# A minibinder on the helix and strand surface of a ribonuclease P protein

The binder covered a surface of the ribonuclease P protein component from Planctomycetota where helices, strands and loops meet. Phenylalanines and valines offered nonpolar patches there, bordered by many lysines and arginines. The 65-residue minibinder faced this surface with four strands and nearby loops.

Target sequence: MNSNRFPKSARLLKSDEFDRVFRRRCVVSDDLLVLHAERGLAEETRMGLVVSRKCGNAVVRNRWKRILREAFRLVRSELPQGLDLVIVPRRNGKPGAIPSLVAAQSSLSELVKRAAKKLASASK

Starting binder sequence: DYEYRHHILRADGESYILEVERHLKTGEIEIWVMGFDDNVGPDVDDDVTVPLTPALLAEIRKALA

Predicted complex (target, then binder):
Amino acid sequence: MNSNRFPKSARLLKSDEFDRVFRRRCVVSDDLLVLHAERGLAEETRMGLVVSRKCGNAVVRNRWKRILREAFRLVRSELPQGLDLVIVPRRNGKPGAIPSLVAAQSSLSELVKRAAKKLASASK
Amino acid sequence: DYEYRHHILRADGESYILEVERHLKTGEIEIWVMGFDDNVGPDVDDDVTVPLTPALLAEIRKALA
């Protein structure tokens, strides 16, 4: 039984892929998220998630993952392409607080644009 | 405000993510370690305790150095 809500080609899965992004040290953040970025190995922008126990119990963490995947799916065609991203939720005051889908979309779109700018500047 | 660092660690044939947050005003450091499965990624839904073996602890110390 297969789910296609988040296409496999748009995901980072392997630890080596995460490591490569982390080692770039291009980090941007806002009230909701921390985002790591590196130039990608594929043409489309891909994303991976790190949702640690700082965010809450398993139910809360799974809700974060679902919201962030859906937010990415909805905005991905409008993002700068050719990037590999790792997205990490921030603690937002209250334990267990989860953003609305609209807030997650807005945060992702803004942060990816900032990260793309930062990567372009560093190449000079 | 915060400084954020993330590392992939490998110990005992397993992979992990180390998350480090430094509070810029207080200097306090908070860390989290979670398992990483290359077949599933870090999207594992289980609340699995990560035992701090000597090998894993050595990798954490190297990352924090």

All structures were computed, and the effects on binding are estimates that have not been tested experimentally. Every mutation was made in the binder, and each design was built from and compared with the current lead, initially the starting sequence.

## The first and fourth strands

The first design carried p.Val40Lys in the fourth strand, where valine only grazed target Leu13. Predicted affinity was essentially unchanged, and the mutation was not kept. Lysine brushed the same leucine, suggesting a peripheral position, although binder Val48 lost its backbone hydrogen bond to target Arg53.

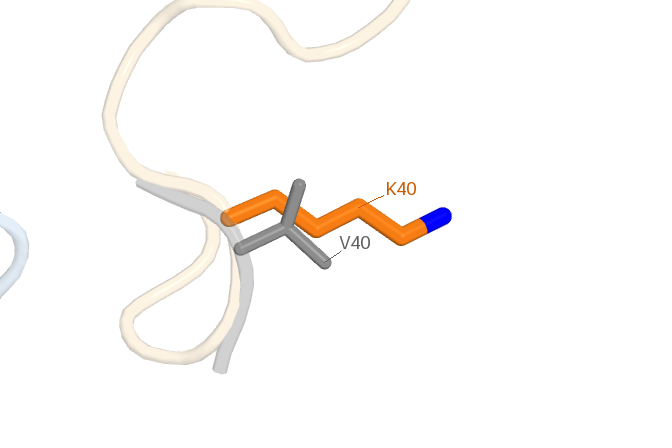
Close-up of p.Val40Lys, with the old side chain gray and the new one orange; target residues, blue in these views, are too distant to appear here. The close-ups each come from a single predicted structure, whose polar contacts are dashed; a bond that most other predictions lack is treated as absent in the text.

In the first strand, p.Ile8Val shortened a side chain that rested on target Phe18, Asp19 and Phe22. The model found binding about equally likely, so isoleucine stayed. Valine kept these partners, and binder Ile17 now reached target Phe22. A slightly smaller branched hydrocarbon apparently covered the aromatic patch adequately.

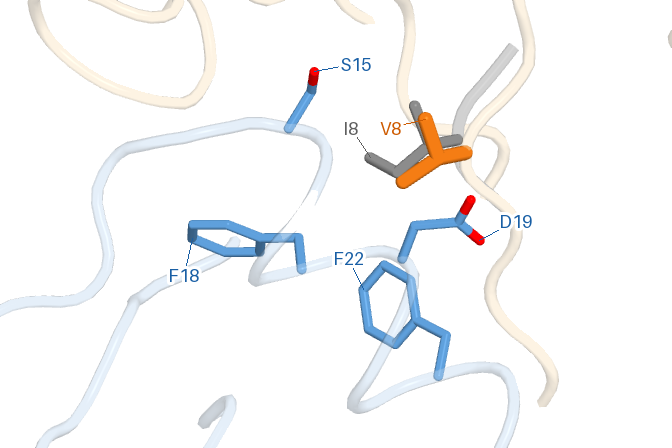
The p.Ile8Val site with target Ser15, Phe18, Asp19 and Phe22.

Along the same strand, p.His6Asn replaced a histidine that lay against target Phe22, His36 and Val88 and hydrogen-bonded to His36. This was predicted to stabilize the complex, and the design became the current lead. Asparagine still touched target Phe22 and His36, and made a backbone hydrogen bond to Arg25. Binder Arg5 settled against target Arg25, while binder Tyr4 traded packing on target Arg90 for Val27. The smaller residue may have let the strand sit more favorably.

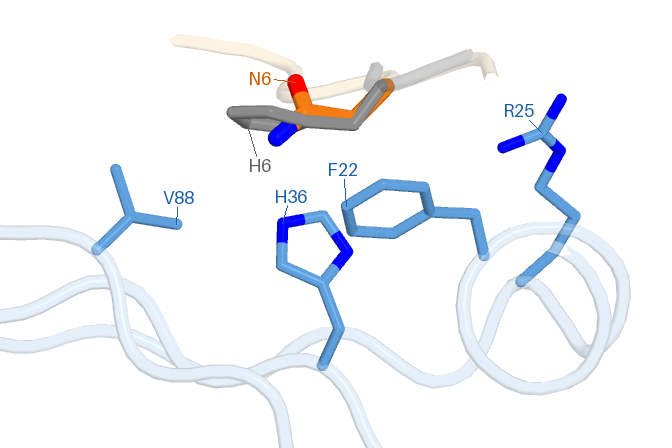
The p.His6Asn site with target Phe22, Arg25, His36 and Val88.

## The sheet and the acidic loop

The next design combined p.Arg5Tyr, p.Glu19Tyr and p.Asp45Ile. Arg5 lay against the like-charged target Arg25, and Asp45, in the acidic loop, had no consistent partner. Glu19, in the second strand, touched target Val50, hydrogen-bonded to Ser52 and formed a salt bridge with Lys54. Predicted affinity decreased sharply, and the design was dropped. No reliable pose emerged. Losing the glutamate's polar interactions was a plausible cause, though the mutations were not separated.

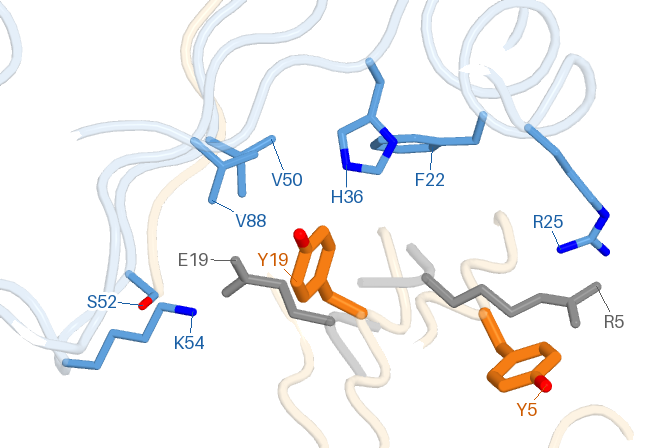
The p.Glu19Tyr and p.Arg5Tyr sites with target residues including Arg25, Val50, Ser52 and Lys54.

In the loop, p.Val44Ile enlarged a residue that just reached target Lys65. The complex was predicted to be about as stable as before, and the current lead stood. Isoleucine found no lasting contact, so its extra carbon seemingly had nothing to fill in this pose. Elsewhere, binder Trp32 came to lie against target Arg91.

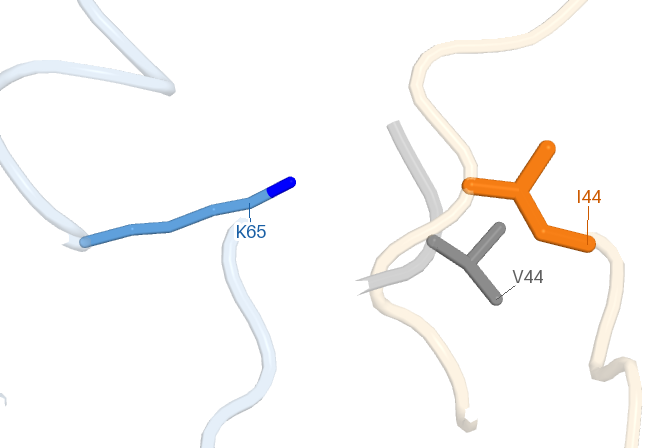
The p.Val44Ile site with target Lys65.

With p.Glu30Lys, the charge was reversed on a third-strand residue that formed a salt bridge with target Arg91. Predicted affinity hardly moved, and glutamate was retained. Lysine sat near the positive arginine, and binder Asp47 lost a backbone hydrogen bond to target Arg53. The original salt bridge probably contributed little, as is common for pairs exposed to water.

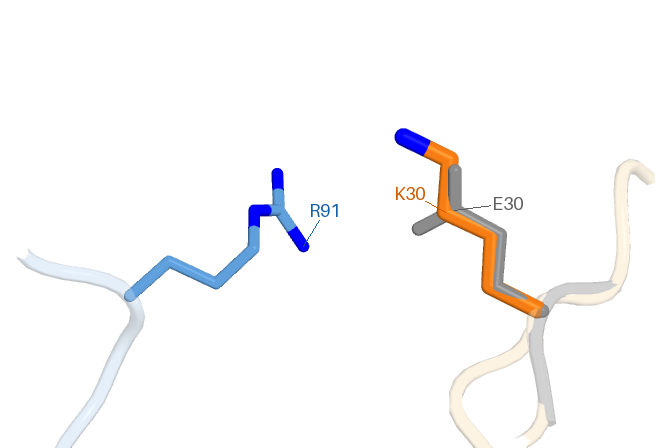
The p.Glu30Lys site with target Arg91.

Another acid entered the loop through p.Val48Asp, at a valine in marginal contact with target Arg53. By the model, this design was no more or less likely to bind, and it was set aside. Aspartate leaned on target Arg53, but binder Asp47 lost its salt bridge with target Arg61. The gain and loss may have offset each other.

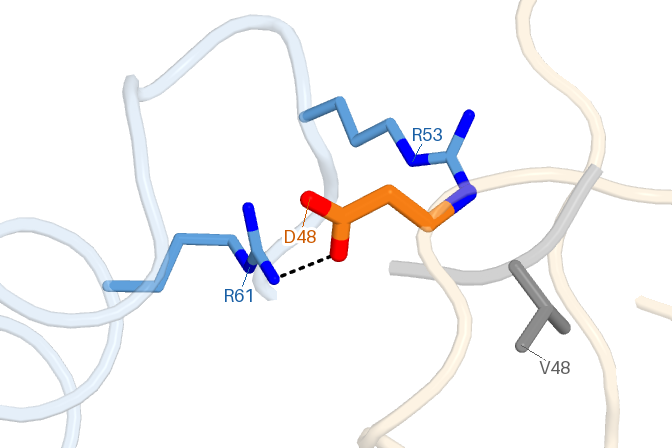
The p.Val48Asp site with target Arg53 and Arg61.

The mutation p.Val40Thr put a polar residue of similar shape where valine skimmed target Leu13. It left predicted stability about level and was not adopted. Threonine had no regular partner, and binder Trp32 again met target Arg91. As with lysine, the result suggested that position 40 mattered little.

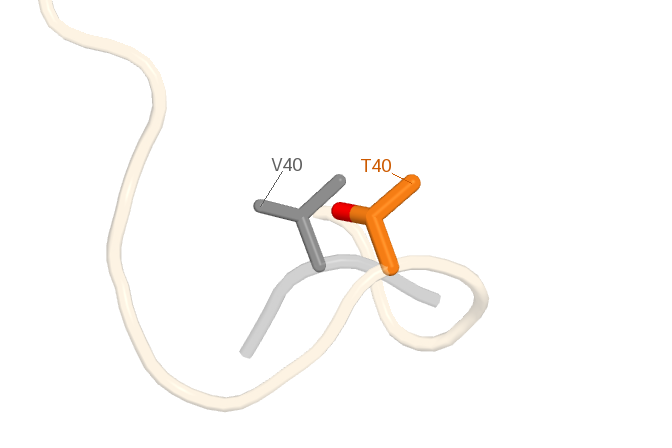
The p.Val40Thr site, with no target residue near enough to be shown.

In the second strand, p.Ile17Leu altered the branching of a residue nestled against target Phe22 and Val50. Predicted affinity was similar, so isoleucine remained. Leucine kept both contacts, implying that either hydrocarbon shape fitted. Binder Trp32 and Met34 gained contact with target Arg91 and Val50, respectively, while binder Asp47 lost its salt bridge with target Arg61.

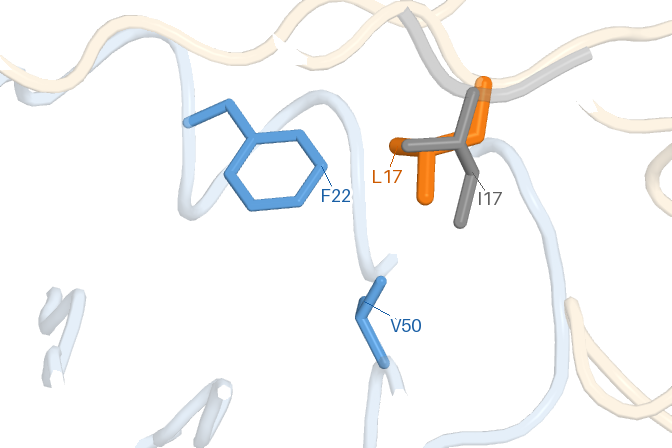
The p.Ile17Leu site with target Phe22 and Val50.

## The aromatic patch and the basic rim

One design joined p.Arg5Lys, p.Ile8Lys and p.Asp46Gln. Arg5 adjoined target Arg25, Ile8 covered target Phe18, Asp19 and Phe22, and Asp46 made a backbone hydrogen bond to target Arg53. The set was predicted to destabilize the complex severely and was discarded. The model could not place the binder with confidence. A charge against the phenylalanines, where valine had been tolerated, seemed the likeliest problem, but the other mutations may have contributed.

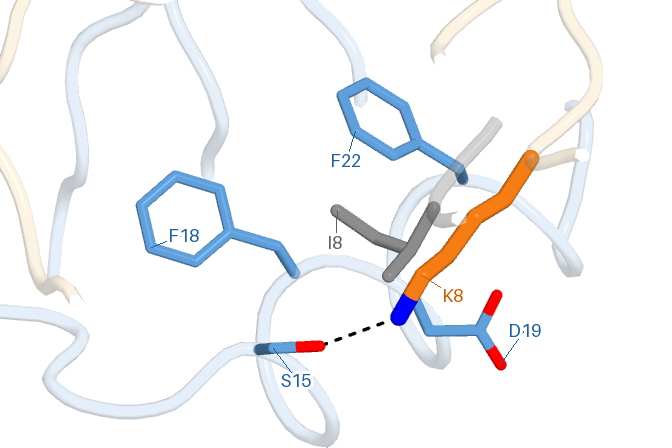
The p.Ile8Lys site with target Ser15, Phe18, Asp19 and Phe22.

Next came p.Arg5Met, p.Asp43Arg and p.Val44Ile. Arg5 sat against target Arg25, Asp43 formed a salt bridge with target Arg69, and Val44 lightly touched target Lys65. Predicted affinity increased, and all three mutations passed into the current lead. Met5 only grazed target Arg25, removing a clash of like charges, and Arg43 had no settled partner. Ile44 now tucked against target Leu49, Val51, Arg61 and Lys65, with a backbone hydrogen bond to Arg61. Binder Trp32 gained contact with target Arg91, binder Met34 with target Val51, and binder Asp45 a salt bridge with target Lys65. Since p.Val44Ile alone had been neutral, its companions may have helped reposition the loop, and no single mutation could be credited.

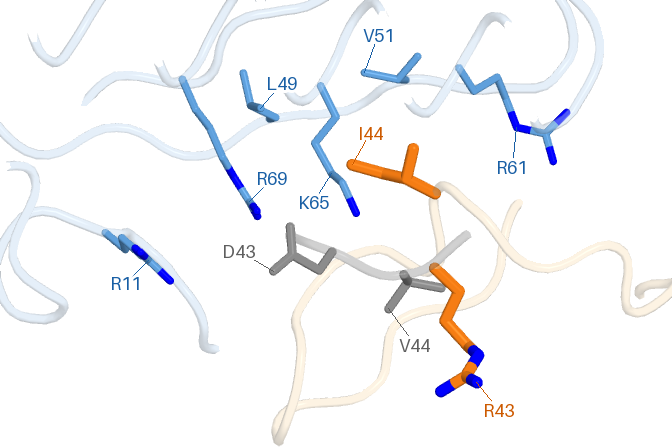
The p.Val44Ile and p.Asp43Arg sites with target residues including Leu49, Val51, Arg61, Lys65 and Arg69.

## The third strand and its flanking loops

The single mutation p.Met34Gln replaced a third-strand methionine that pressed on target Val51 and Ser52. The design was far less likely to bind, by the model, and methionine was kept. No dependable pose was found. Glutamine is similar in length, so the likely cost was burying a polar amide where a nonpolar side chain had fitted.

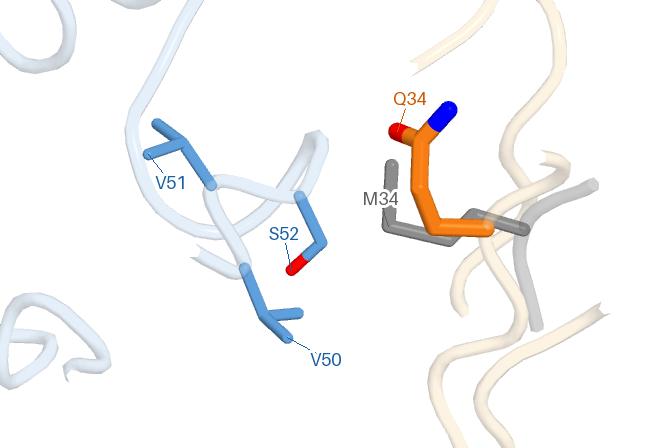
The p.Met34Gln variant laid onto the earlier design's pose, with target Val50, Val51 and Ser52.

The following design held p.Asn6Thr, p.Trp32Ser and p.Val48Trp. Asn6 touched target Phe22 and His36, Trp32 lay against target Lys54 and Arg91, and both Asn6 and Val48 made backbone hydrogen bonds, to target Arg25 and Arg53 respectively. A large decrease in predicted affinity ruled it out. Thr6 lost target His36, while Ser32 and Trp48 only brushed target Lys54 and Arg53, respectively. Binder Glu19 and Met34 also lost contacts along target Val50 to Ser52, although binder Asp46 gained some with target Asn57, Ala58 and Arg61. Removing the broad ring at position 32 may have loosened the sheet's fit, but this was not isolated.

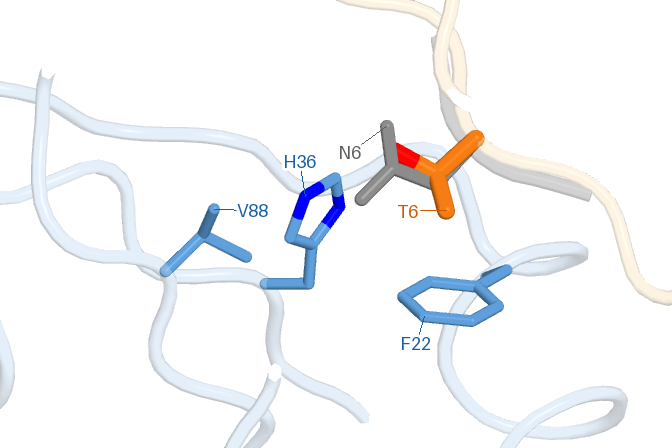
The p.Asn6Thr site with target Phe22, His36 and Val88.

On its own, p.Val48Ser changed the loop residue whose backbone bonded to target Arg53. Predicted stability showed no clear shift, and valine stayed. Serine preserved the hydrogen bond, consistent with an interaction that depended mainly on the main chain.

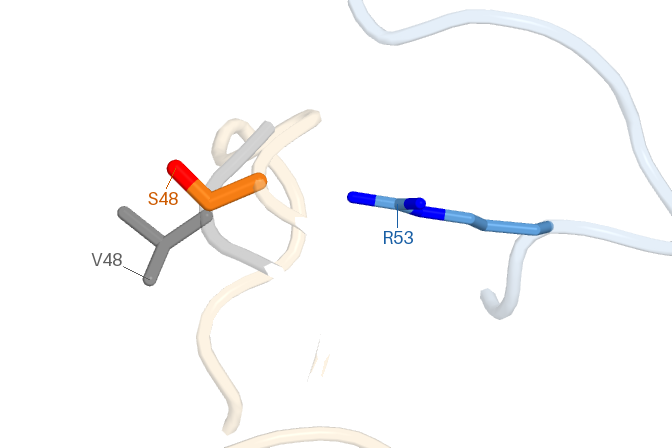
The p.Val48Ser site with target Arg53.

Aromatic residues replaced acids in p.Glu19Tyr, p.Asp37Trp and p.Asp38Tyr. Glu19 engaged target Val50, Ser52 and Lys54, and Asp37 skimmed target Leu13. Asp38 rested on target Lys14 and hydrogen-bonded to the backbone and side chain of target Ser15. The combination was predicted to destabilize the complex greatly and was abandoned. Its pose was uncertain. Bulky rings probably could not reproduce the carboxylates' polar contacts, and less negative charge may have suited this basic surface poorly.

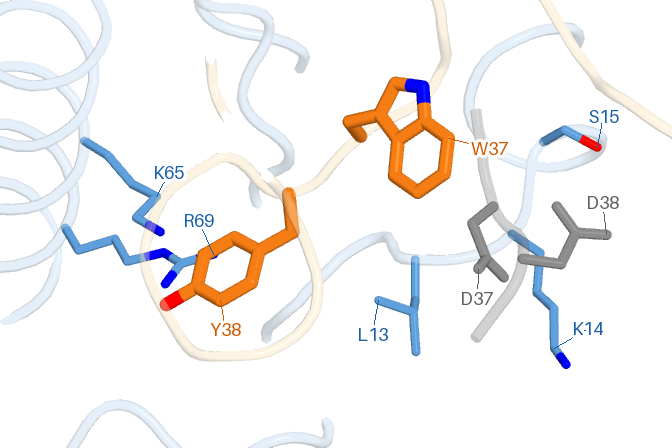
The p.Asp38Tyr and p.Asp37Trp sites laid onto the earlier design's pose, with target residues including Leu13, Lys14 and Ser15.

## The nonpolar patches and the edge of the first strand

Another design brought together p.Ile8Thr, p.Glu21Lys and p.Pro42Thr. Ile8 lay on target Phe18, Asp19 and Phe22, Pro42 also touched target Phe18, and Glu21 formed salt bridges with target Lys54 and Arg91. The model judged binding much less likely, and the current lead was retained. No convincing arrangement resulted. Hydroxyls beside the aromatic patch and a lysine facing positive charges were both plausible liabilities.

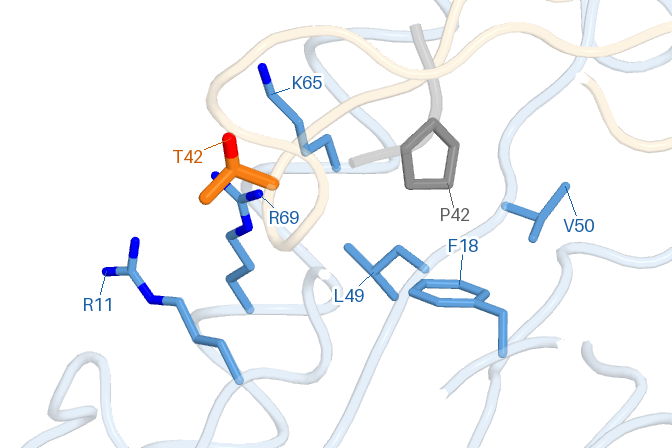
The p.Pro42Thr site laid onto the earlier design's pose, with target residues including Phe18, Leu49 and Val50.

The mutations p.Asn6Val, p.Ile44Thr and p.Thr49Asp were then made together. Asn6 contacted target Phe22, Arg25 and His36, Ile44 sat among target Leu49, Val51, Arg61 and Lys65, and Thr49 grazed target Arg53. Predicted affinity fell steeply, so none was kept. Val6 retained only target Phe22, and binder Tyr4 lost its contact with target Val27 and its hydrogen bond to Arg90. Thr44 hydrogen-bonded to target Arg61 and Lys65 but packed only on Val51, while Asp49 formed a salt bridge with target Arg53. The new polar contacts apparently could not make up for poorer packing and a looser first strand.

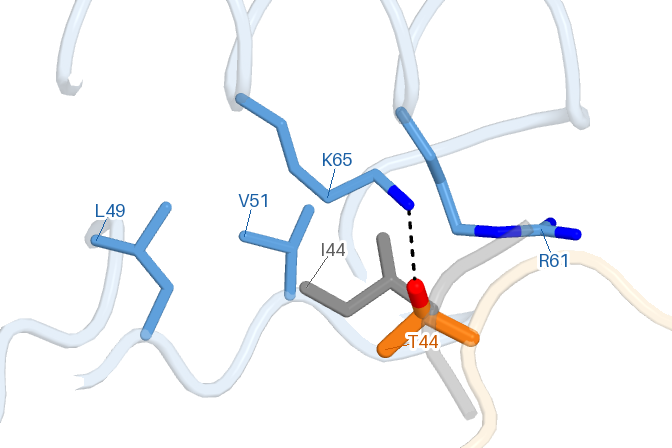
The p.Ile44Thr site with target Leu49, Val51, Arg61 and Lys65.

A further design combined p.Ile8Lys, p.Glu19Leu and p.Ile44Tyr. Ile8 covered the target's phenylalanine patch, Glu19 bonded to target Ser52 and Lys54, and Ile44 occupied the hollow by target Leu49 and Val51. The complex was predicted to be far less stable, and the design was rejected. The binder's placement was unresolved. A buried charge, lost polar bonds or crowding by tyrosine could each have been responsible.

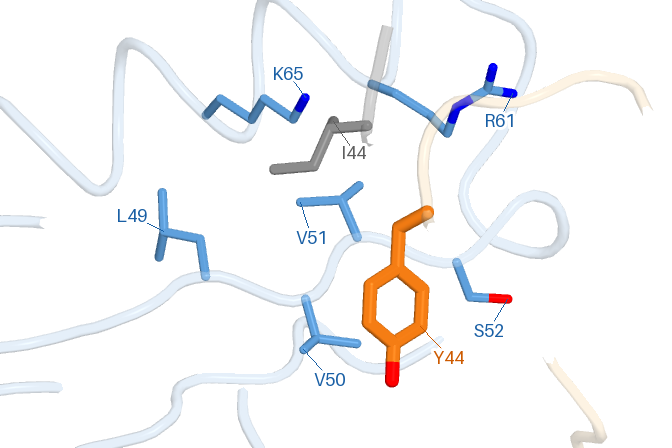
The p.Ile44Tyr site with target residues including Leu49, Val51, Arg61 and Lys65.

In the first strand, p.Tyr4Glu removed a ring that lay on target Val27 and Val34, from a residue that also hydrogen-bonded to target Arg90. Predicted affinity decreased greatly, and tyrosine stayed. The model gave no trustworthy pose. Glutamate could in principle pair with the arginine, but it probably could not replace the ring's cover of the valines.

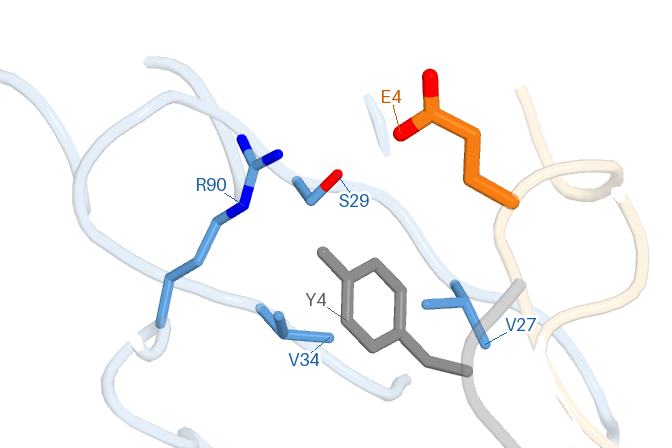
The p.Tyr4Glu variant laid onto the earlier design's pose, with target Val27, Ser29, Val34 and Arg90.

## The whole interface

The best design overall carried p.Arg5Met, p.His6Asn, p.Asp43Arg and p.Val44Ile. By the model it was far more likely to bind than the starting design, and its interface was predicted with confidence.

Final binder sequence: DYEYMNHILRADGESYILEVERHLKTGEIEIWVMGFDDNVGPRIDDDVTVPLTPALLAEIRKALA

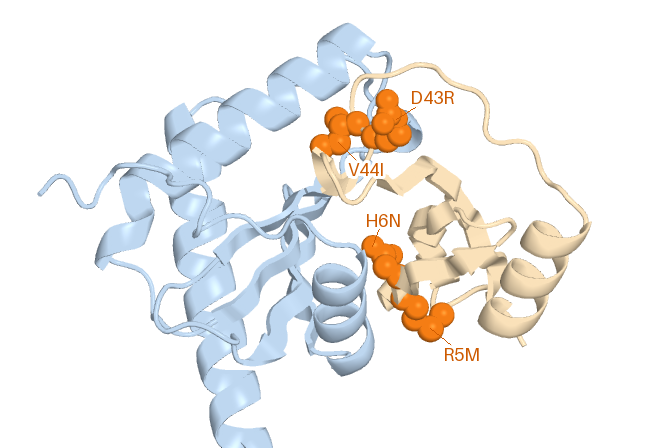
The final complex, with the target pale blue, the binder pale orange and side chains that differ from the start as orange spheres.

The predictions favored nonpolar cover of the target's hydrophobic patches. Single mutations gave the clearest evidence, supporting binder Tyr4 over target Val27 and Val34, binder Met34 against target Val51, and a compact asparagine at binder position 6 beside target Phe22 and His36. Branched hydrocarbons suited binder positions 8 and 17, near target Phe22. Binder Ile44 fitted beside target Leu49 and Val51 when accompanied by Met5 and Arg43.

Less directly, the predictions favored keeping binder Trp32 against target Lys54 and Arg91, and acids at binder positions 19, 21 and 38, facing target Lys54, Arg91 and Ser15. Binder positions 30, 40 and 48 tolerated the single substitutions tried. The models argued against glutamate at binder position 4 and glutamine at 34 and, from combined mutations only, against polar or charged residues at 8 and threonine or tyrosine at 44.